A glutamate on a helix of archaeal riboflavin kinase lies against four residues of the nanobody examined here. The binding outcomes that follow, like the structures, are computed predictions rather than measurements.

The target sequence: MMVRIRGKVFSGKGEGKHYLKKSEYREFFSELLGGSVYPGTLNLRLAQKWGELKNWSSYKPKSYGKIFYKLGKLHQRDLSIPIVLVRPVLTDYEEKIIEVVARQHLKKELNLHDGDVVTIE

The starting nanobody: EVQLVESGGGLVQPGGSLRLSCAASGVTGRIYVAGWFRQAPGKGREFVATHRTDGGTSRTNYADSVKGRFTISRDNAGNSVYLQMNSLRAEDTAVYYCLFTAVDYRDPYNVYWYWGQGTQVTVSS

Modelled complex:
């Protein structure tokens, strides 16, 4: 059973491009999402700690740090977009923060601004 | 509807071999990636291997821990995926899940994920 959670959009220390610049991560997410991913992440602040969500998967690329991820959908208005929720092991982000990878440029496609709330399941 | 049938798990001694199979039926859309993931008790599900077909070219990707020991393959129709596991070790003990990623024919940004129910692999003396 999928869990629906809400996340608030914020602008972090830039895009998640430091790890999406690595082909190993980018290719892995592109495999999961059925095509080339947008080379940036959407940052969300959750109402709960990321670790309280269940059923995380992991991926450890040969050359870089391990990440946790979940496959899901981001809902906003009448749109439902396939996404990957990402929590890198080596991140400095607070426990309620996750990054979202998608094929679309989510901020542009959904006209999102900081403070906007989206639903994830 | 969509059905995934996994098979080939079991109990094997270290150094042994097993061949996992996963057959999909009823999938609507183009199967883009087929793969294997595994989950040991008390741990999260981890990536093992994927086989991707993209414009007539196939590519494989393996977790570093299994590279050289495991081989992923698909049948010609692409509805079945296999994992040949050789030189098995105790740390390979896990429930193995197949995954098919299918892309919608009408909307190439719409993706469906189909997971198998899992098959147990136990490597023990």
């Amino acid at each position: 059973m999928m869990v629906r959670i809400r996340g608030k959009v914020f602008s972090g220390k830039g895009e998640g491009k430091h790890y999406l610049k690595k082909s190993e991560y980018r290719e892995f997410f592109s495999e999961l999402l059925g095509g080339s991913v947008y080379p940036g992440t959407l940052n969300l602040r959750l109402a709960q700690k990321w670790g309280e969500l269940k059923n995380w998967s992991s991926y450890k690329p040969k050359s870089y740090g391990k990440i946790f991820y979940k496959l899901g959908k981001l809902h906003q208005r009448d749109l439902s977009i396939p996404i990957v929720l990402v929590r890198p092991v080596l991140t400095d982000y607070e426990e309620k923060i996750i990054e979202v990878v998608a094929r679309q440029h989510l901020k542009k496609e959904l006209n999102l601004h900081d403070g906007d709330v989206v639903t994830i399941e | 509807e969509v059905q995934l049938v996994e098979s080939g798990g079991g109990l094997v001694q270290p150094g042994g071999s097993l061949r996992l199979s996963c057959a999909a039926s009823g999938v609507t859309g183009r199967i883009y990636v087929a793969g294997w993931f595994r989950q040991a008790p008390g741990k999260g599900r981890e990536f093992v291997a994927t086989h991707r077909t993209d414009g007539g070219t196939s590519r494989t990707n393996y977790a570093d821990s299994v590279k050289g020991r495991f081989t992923i393959s698909r049948d010609n129709a692409g509805n079945s995926v296999y994992l040949q596991m050789n030189s098995l070790r105790a740390e390979d003990t896990a429930v193995y899940y197949c995954l098919f990623t299918a892309v919608d024919y009408r909307d190439p940004y719409n993706v469906y994920w189909y997971w198998g129910q899992g098959t147990q692999v136990t490597v023990s003396s």

Numbering runs sequentially along each chain, without an antibody numbering scheme. The glutamate is target Glu31, met by binder Tyr32 and Val33 of CDR1 and Thr50 and Arg52 of CDR2. CDR3 covers target Leu32, Leu33 and neighboring strands, while the framework pairs with the backbone of target Ser58. Each variant is built on the reference, meaning the best design so far.

## Methionine in CDR1

Binder Tyr32 rests against target Glu31 and Gly34. What comes of changing tyrosine 32 to methionine?

The substitution is expected to reduce affinity sharply, and no reliable binding pose emerges. A flexible chain may be a poor replacement for a flat ring at this helix end.

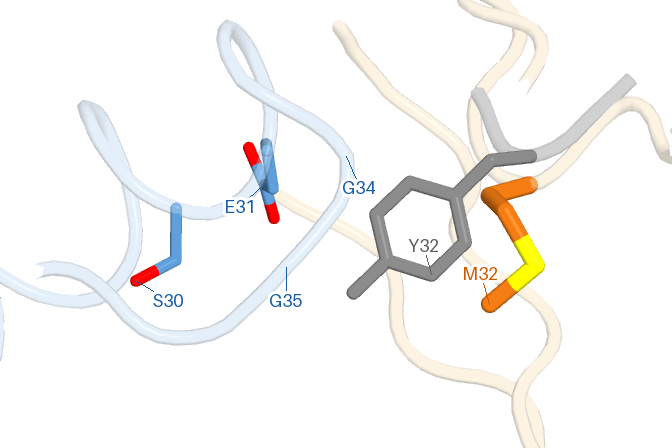
Tyrosine 32 to methionine near target Glu31 and Gly34, with the old side chain gray, the new one orange and target residues blue. Here and below, any dashes link polar atoms that lie close in one sampled model; the text follows the consensus of the predictions, so the two can differ.

## Neighbors in CDR3

Binder Pro108 makes a backbone hydrogen bond to target Arg103, and binder Tyr109 lies against Arg103 and Gln104. How does proline 108 to phenylalanine fare alongside tyrosine 109 to aspartate?

The predicted effect is strongly negative, leaving the placement uncertain. Aspartate could complement the arginine, but lost loop rigidity or packing may outweigh that.

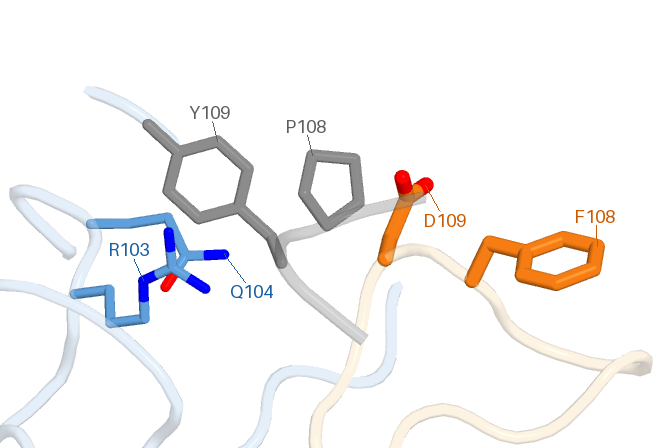
Proline 108 to phenylalanine and tyrosine 109 to aspartate, overlaid on the earlier pose by target Arg103 and Gln104.

## Glutamine at 101

In CDR3, binder Thr101 only grazes target Glu31 and Leu32. What does threonine 101 to glutamine do?

Expected affinity falls steeply, with no dependable pose. There may be too little room for a longer polar side chain.

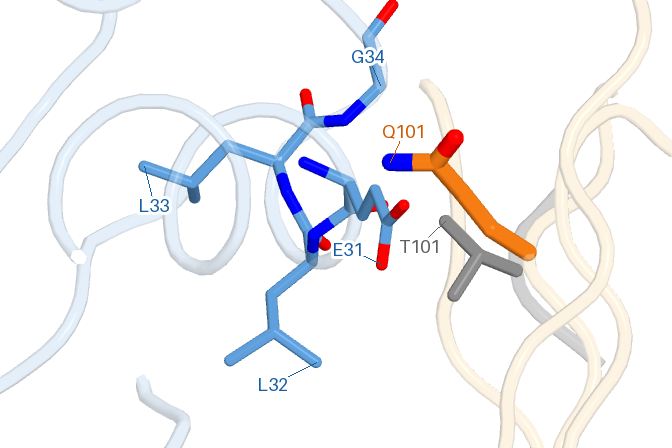
Threonine 101 to glutamine, overlaid on the earlier pose by target Glu31 and Leu32.

## Tyrosine at 113

Binder Trp113 of CDR3 hydrogen-bonds to the backbone of target Leu32 and nestles among Leu33, Leu71, Gly72, Lys73 and Pro82. Does tryptophan 113 to tyrosine suit this pocket?

The predicted effect is heavily negative, and the complex cannot be modelled with confidence. A single ring probably cannot both fill the space and reproduce the indole's hydrogen bond.

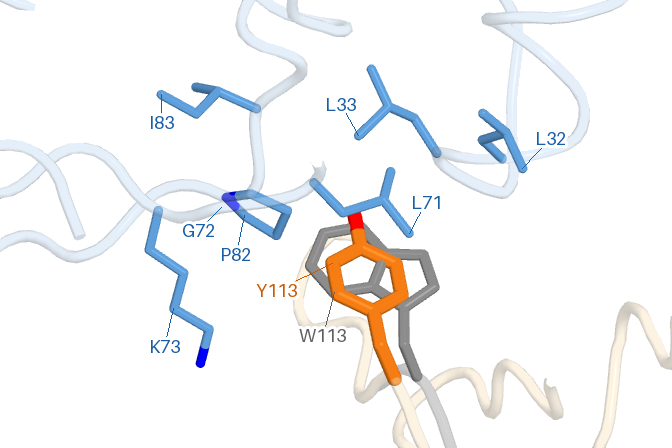
Tryptophan 113 to tyrosine among target Leu32, Leu33, Leu71, Lys73 and Pro82.

## Serine and glycine in CDR3

Binder Thr101 brushes target Glu31 and Leu32, while binder Tyr109 covers target Arg103 and Gln104. What follows from threonine 101 to serine with tyrosine 109 to glycine?

The pair is expected to reduce affinity greatly. The nanobody shifts, Ser101 has no lasting contact, and the Gly109 backbone bonds to target Lys66. Binder Tyr32 and Val33 lose their hold on the helix, suggesting that trimming both side chains unsettles the whole interface.

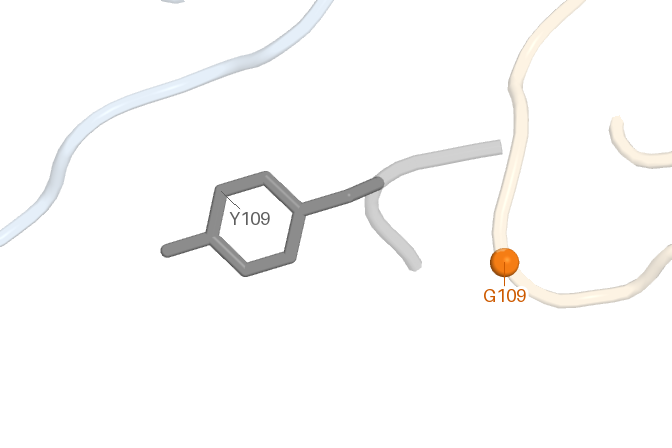
Tyrosine 109 to glycine, with the old binder overlaid on the new pose and no target residue near enough to draw.

## Serine in CDR1

Binder Tyr32 still leans on target Glu31 and Gly34. What about tyrosine 32 to serine?

The predicted effect is negative, though milder than with methionine. Serine keeps no consistent target contact, presumably being too short. The contacts do not explain why it fares better than methionine.

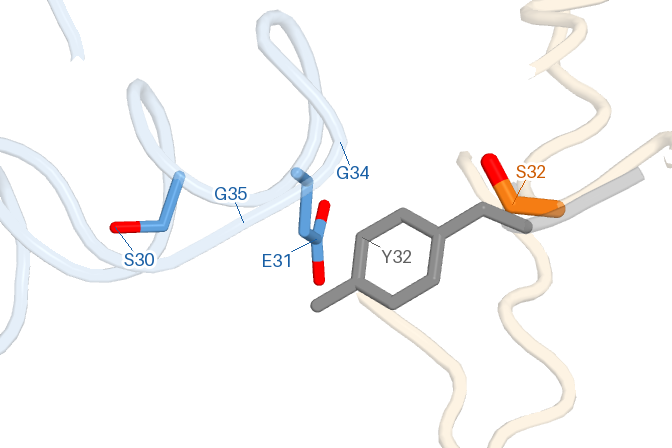
Tyrosine 32 to serine near target Glu31 and Gly34.

## Valine and leucine in CDR3

Binder Ala102 has no regular target contact, whereas binder Tyr109 meets target Arg103 and Gln104. How do alanine 102 to valine and tyrosine 109 to leucine perform together?

They are expected to enhance affinity, and this variant becomes the reference. Leu109 keeps both partners, Val102 gains none, and binder Trp115 loses touch with target Leu71. Leucine may fit the partners' aliphatic stems, or valine may steady the loop, but their contributions cannot be separated.

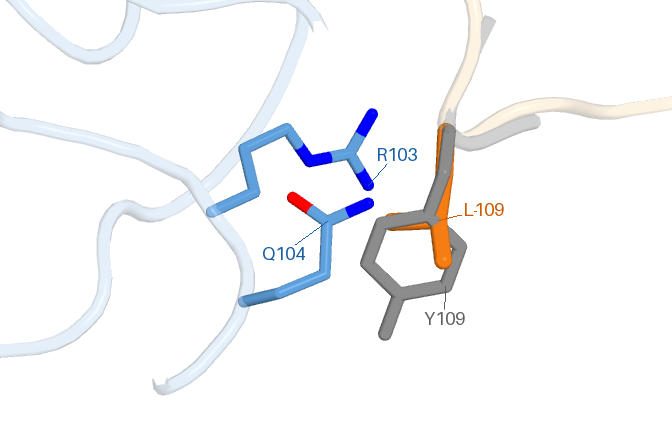
Tyrosine 109 to leucine beside target Arg103 and Gln104.

## Valine at 101

Binder Thr101 now lightly touches target Glu31, Leu32 and Gly34. Does threonine 101 to valine make a difference?

The predicted effect is positive, so Val101 joins the reference. It packs against target Leu32. Valine keeps threonine's branched shape but trades the hydroxyl for a methyl, which likely suits a nonpolar neighbor without demanding the room glutamine needs.

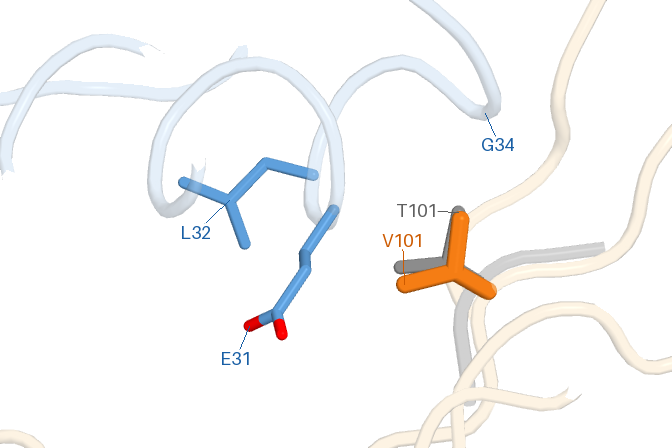
Threonine 101 to valine beside target Glu31, Leu32 and Gly34.

## Across CDR1 and CDR2

Binder Tyr32 contacts target Glu31 and Gly34, and binder Thr50 hydrogen-bonds to Glu31. What happens with tyrosine 32 to leucine plus threonine 50 to arginine?

Predicted affinity drops far below the reference, without a trustworthy pose. Although arginine complements glutamate's charge, it may crowd this spot, and losing the ring at 32 could be enough alone.

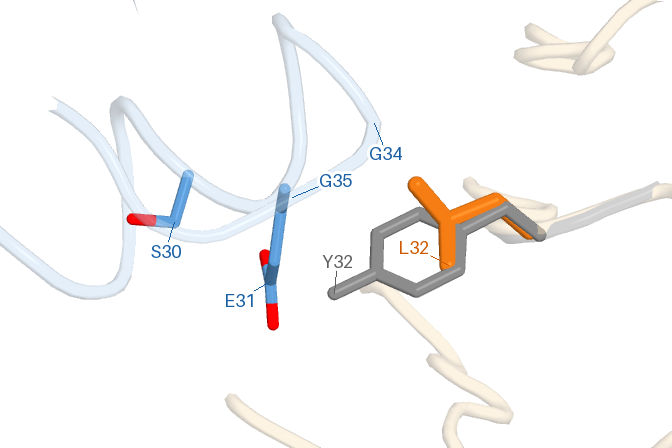
Tyrosine 32 to leucine, overlaid on the earlier pose by target Glu31 and Gly34.

## Across CDR2 and CDR3

In the reference, binder Arg52 forms a salt bridge with target Glu27 and lies along Glu31, while binder Val103 sits on target Gly34. Where do arginine 52 to asparagine and valine 103 to histidine lead?

A large reduction in affinity is expected, and no pose is convincing. Asparagine gives up the charge pairing and histidine may crowd the glycine, so either could be responsible.

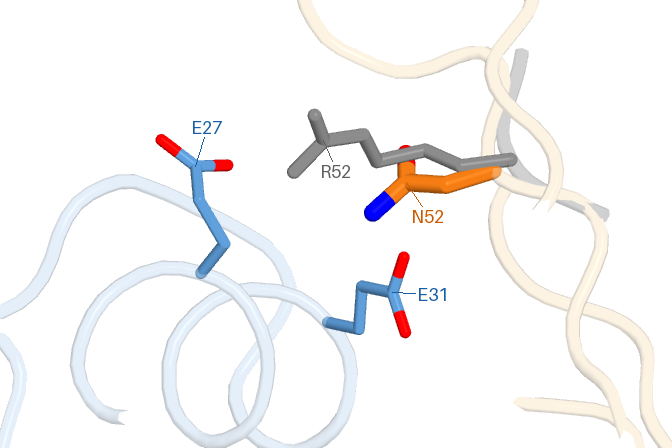
Arginine 52 to asparagine, overlaid on the earlier pose by target Glu27 and Glu31.

## Leucine at 111

Binder Val111 of CDR3 touches target Leu33 and Pro82. Is valine 111 to leucine a better match?

The predicted effect is severely negative, with the binding position unresolved. Both residues are hydrophobic, so size or branching is the likely problem.

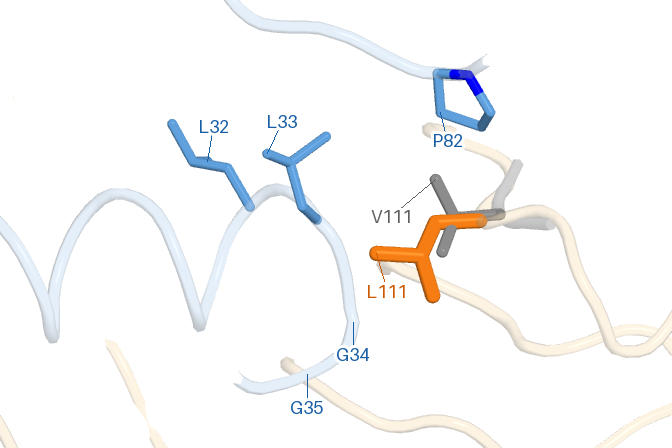
Valine 111 to leucine, overlaid on the earlier pose by target Leu33 and Pro82.

## Amides in CDR3

Binder Asp107 makes no sustained target contact, and binder Asn110 skims target Lys73 and Pro82. What results from aspartate 107 to asparagine with asparagine 110 to glutamine?

This variant is expected to enhance affinity, and both substitutions are carried forward. Asn107 stays clear of the target, Gln110 adds a faint contact with target Ser80, and binder Arg52 stops packing against target Glu31. These small changes do not readily explain the gain.

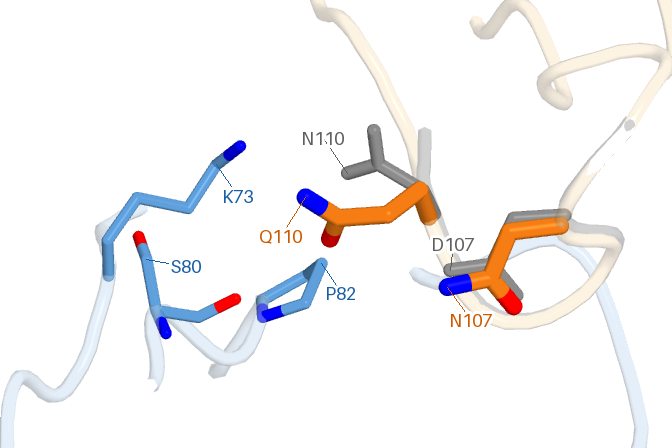
Aspartate 107 to asparagine and asparagine 110 to glutamine, with target Lys73, Ser80 and Pro82.

## Positions 109 and 110

Binder Leu109 lies on target Arg103 and Gln104, and binder Gln110 grazes target Lys73, Ser80 and Pro82. How does leucine 109 to arginine combine with glutamine 110 to asparagine?

The predicted effect is about neutral, and the reference stands. Arg109 brings a like charge near target Arg103, while Asn110 hydrogen-bonds to target Lys73. Repulsion and bond may offset each other.

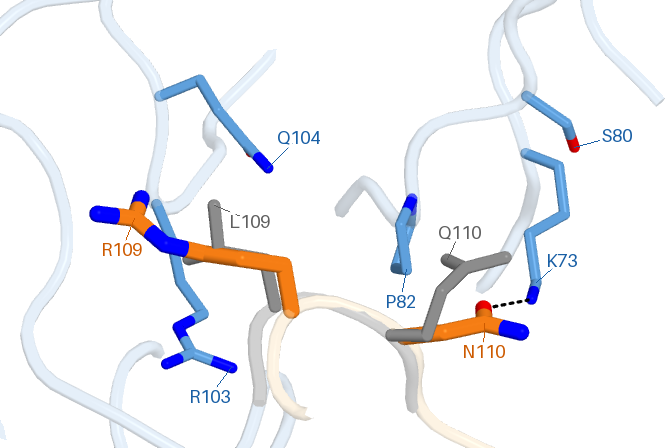
Leucine 109 to arginine and glutamine 110 to asparagine near target Lys73, Arg103 and Gln104.

## Across CDR1 and CDR3

Binder Val33 presses on target Glu31, and the backbone of binder Pro108 bonds to target Arg103. What is the effect of valine 33 to isoleucine with proline 108 to glycine?

Expected affinity declines drastically, and no credible pose remains. Isoleucine may crowd the helix or glycine may loosen the loop; neither is tested alone.

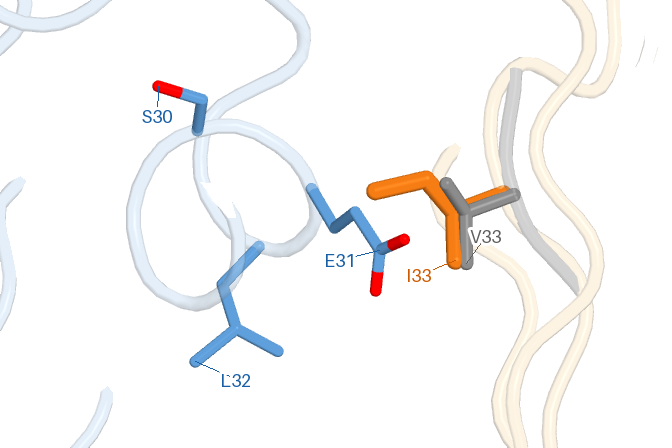
Valine 33 to isoleucine, overlaid on the earlier pose by target Glu31 and Leu32.

## Isoleucine at 109

With binder Leu109 against target Arg103 and Gln104, what does leucine 109 to isoleucine change?

Predicted affinity is essentially unchanged, so leucine stays. Ile109 makes a backbone hydrogen bond to Arg103. Binder Arg52 regains target Glu31 and binder Gln110 bonds to the backbone of target Ser80, but binder Val111 loses target Leu33. The gains and losses appear to balance.

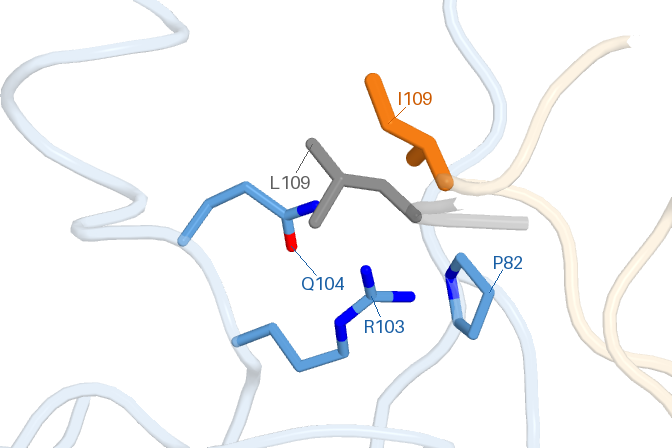
Leucine 109 to isoleucine near target Pro82, Arg103 and Gln104.

## Leucine at 113

Binder Trp113 still bonds to the backbone of target Leu32 amid Leu33, Leu71, Gly72, Lys73 and Pro82. How does tryptophan 113 to leucine fare?

The substitution is expected to reduce affinity markedly and yields no secure pose. As with tyrosine, the indole's breadth and well-placed hydrogen-bond donor are probably missed.

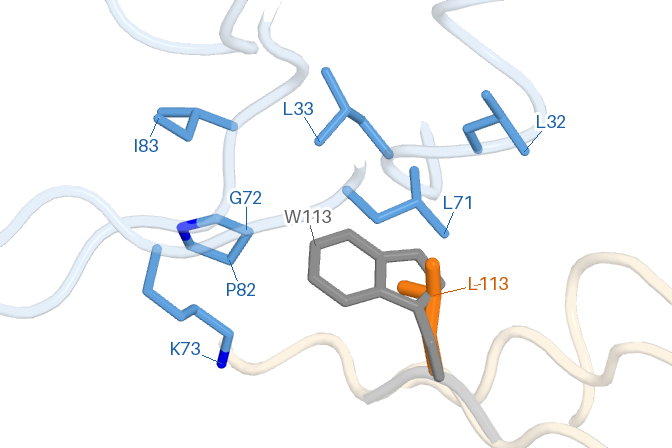
Tryptophan 113 to leucine, overlaid on the earlier pose among target Leu32, Leu33, Leu71 and Pro82.

## What the predictions favor

The best design carries Val101, Val102, Asn107, Leu109 and Gln110. It has a confidently modelled interface and is predicted to bind far better than the start.

Its sequence: EVQLVESGGGLVQPGGSLRLSCAASGVTGRIYVAGWFRQAPGKGREFVATHRTDGGTSRTNYADSVKGRFTISRDNAGNSVYLQMNSLRAEDTAVYYCLFVVVDYRNPLQVYWYWGQGTQVTVSS

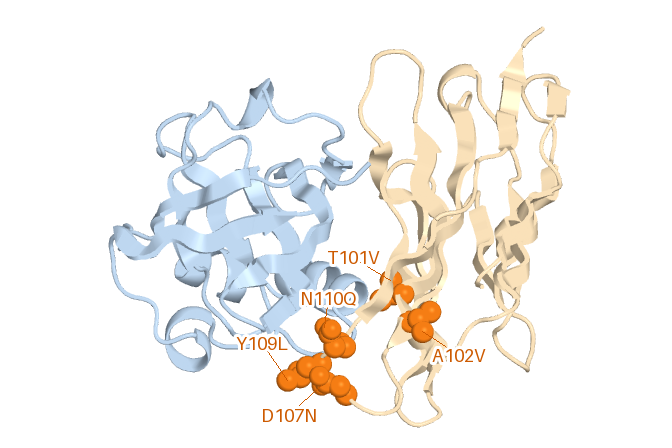
The whole final complex, with the target pale blue, the binder pale orange and side chains that differ from the start as orange spheres.

The predictions favor a close fit around the target's helix end: binder Trp113 in the pocket by target Leu33, compact valines at binder 101 and 111, and binder Tyr32 over target Glu31 and Gly34. Binder Thr50 and Arg52 supply polar partners for target Glu31 and Glu27, and Pro108 bonds to target Arg103, although these three are changed only in pairs. The framework contacts of binder Arg45 and Phe47 around target Ser58 persist but go untested.

Binder position 109 is more forgiving, accepting leucine or isoleucine about equally. The predictions argue against smaller replacements for Trp113 or Tyr32, a long polar side chain at 101, and extra bulk at 111.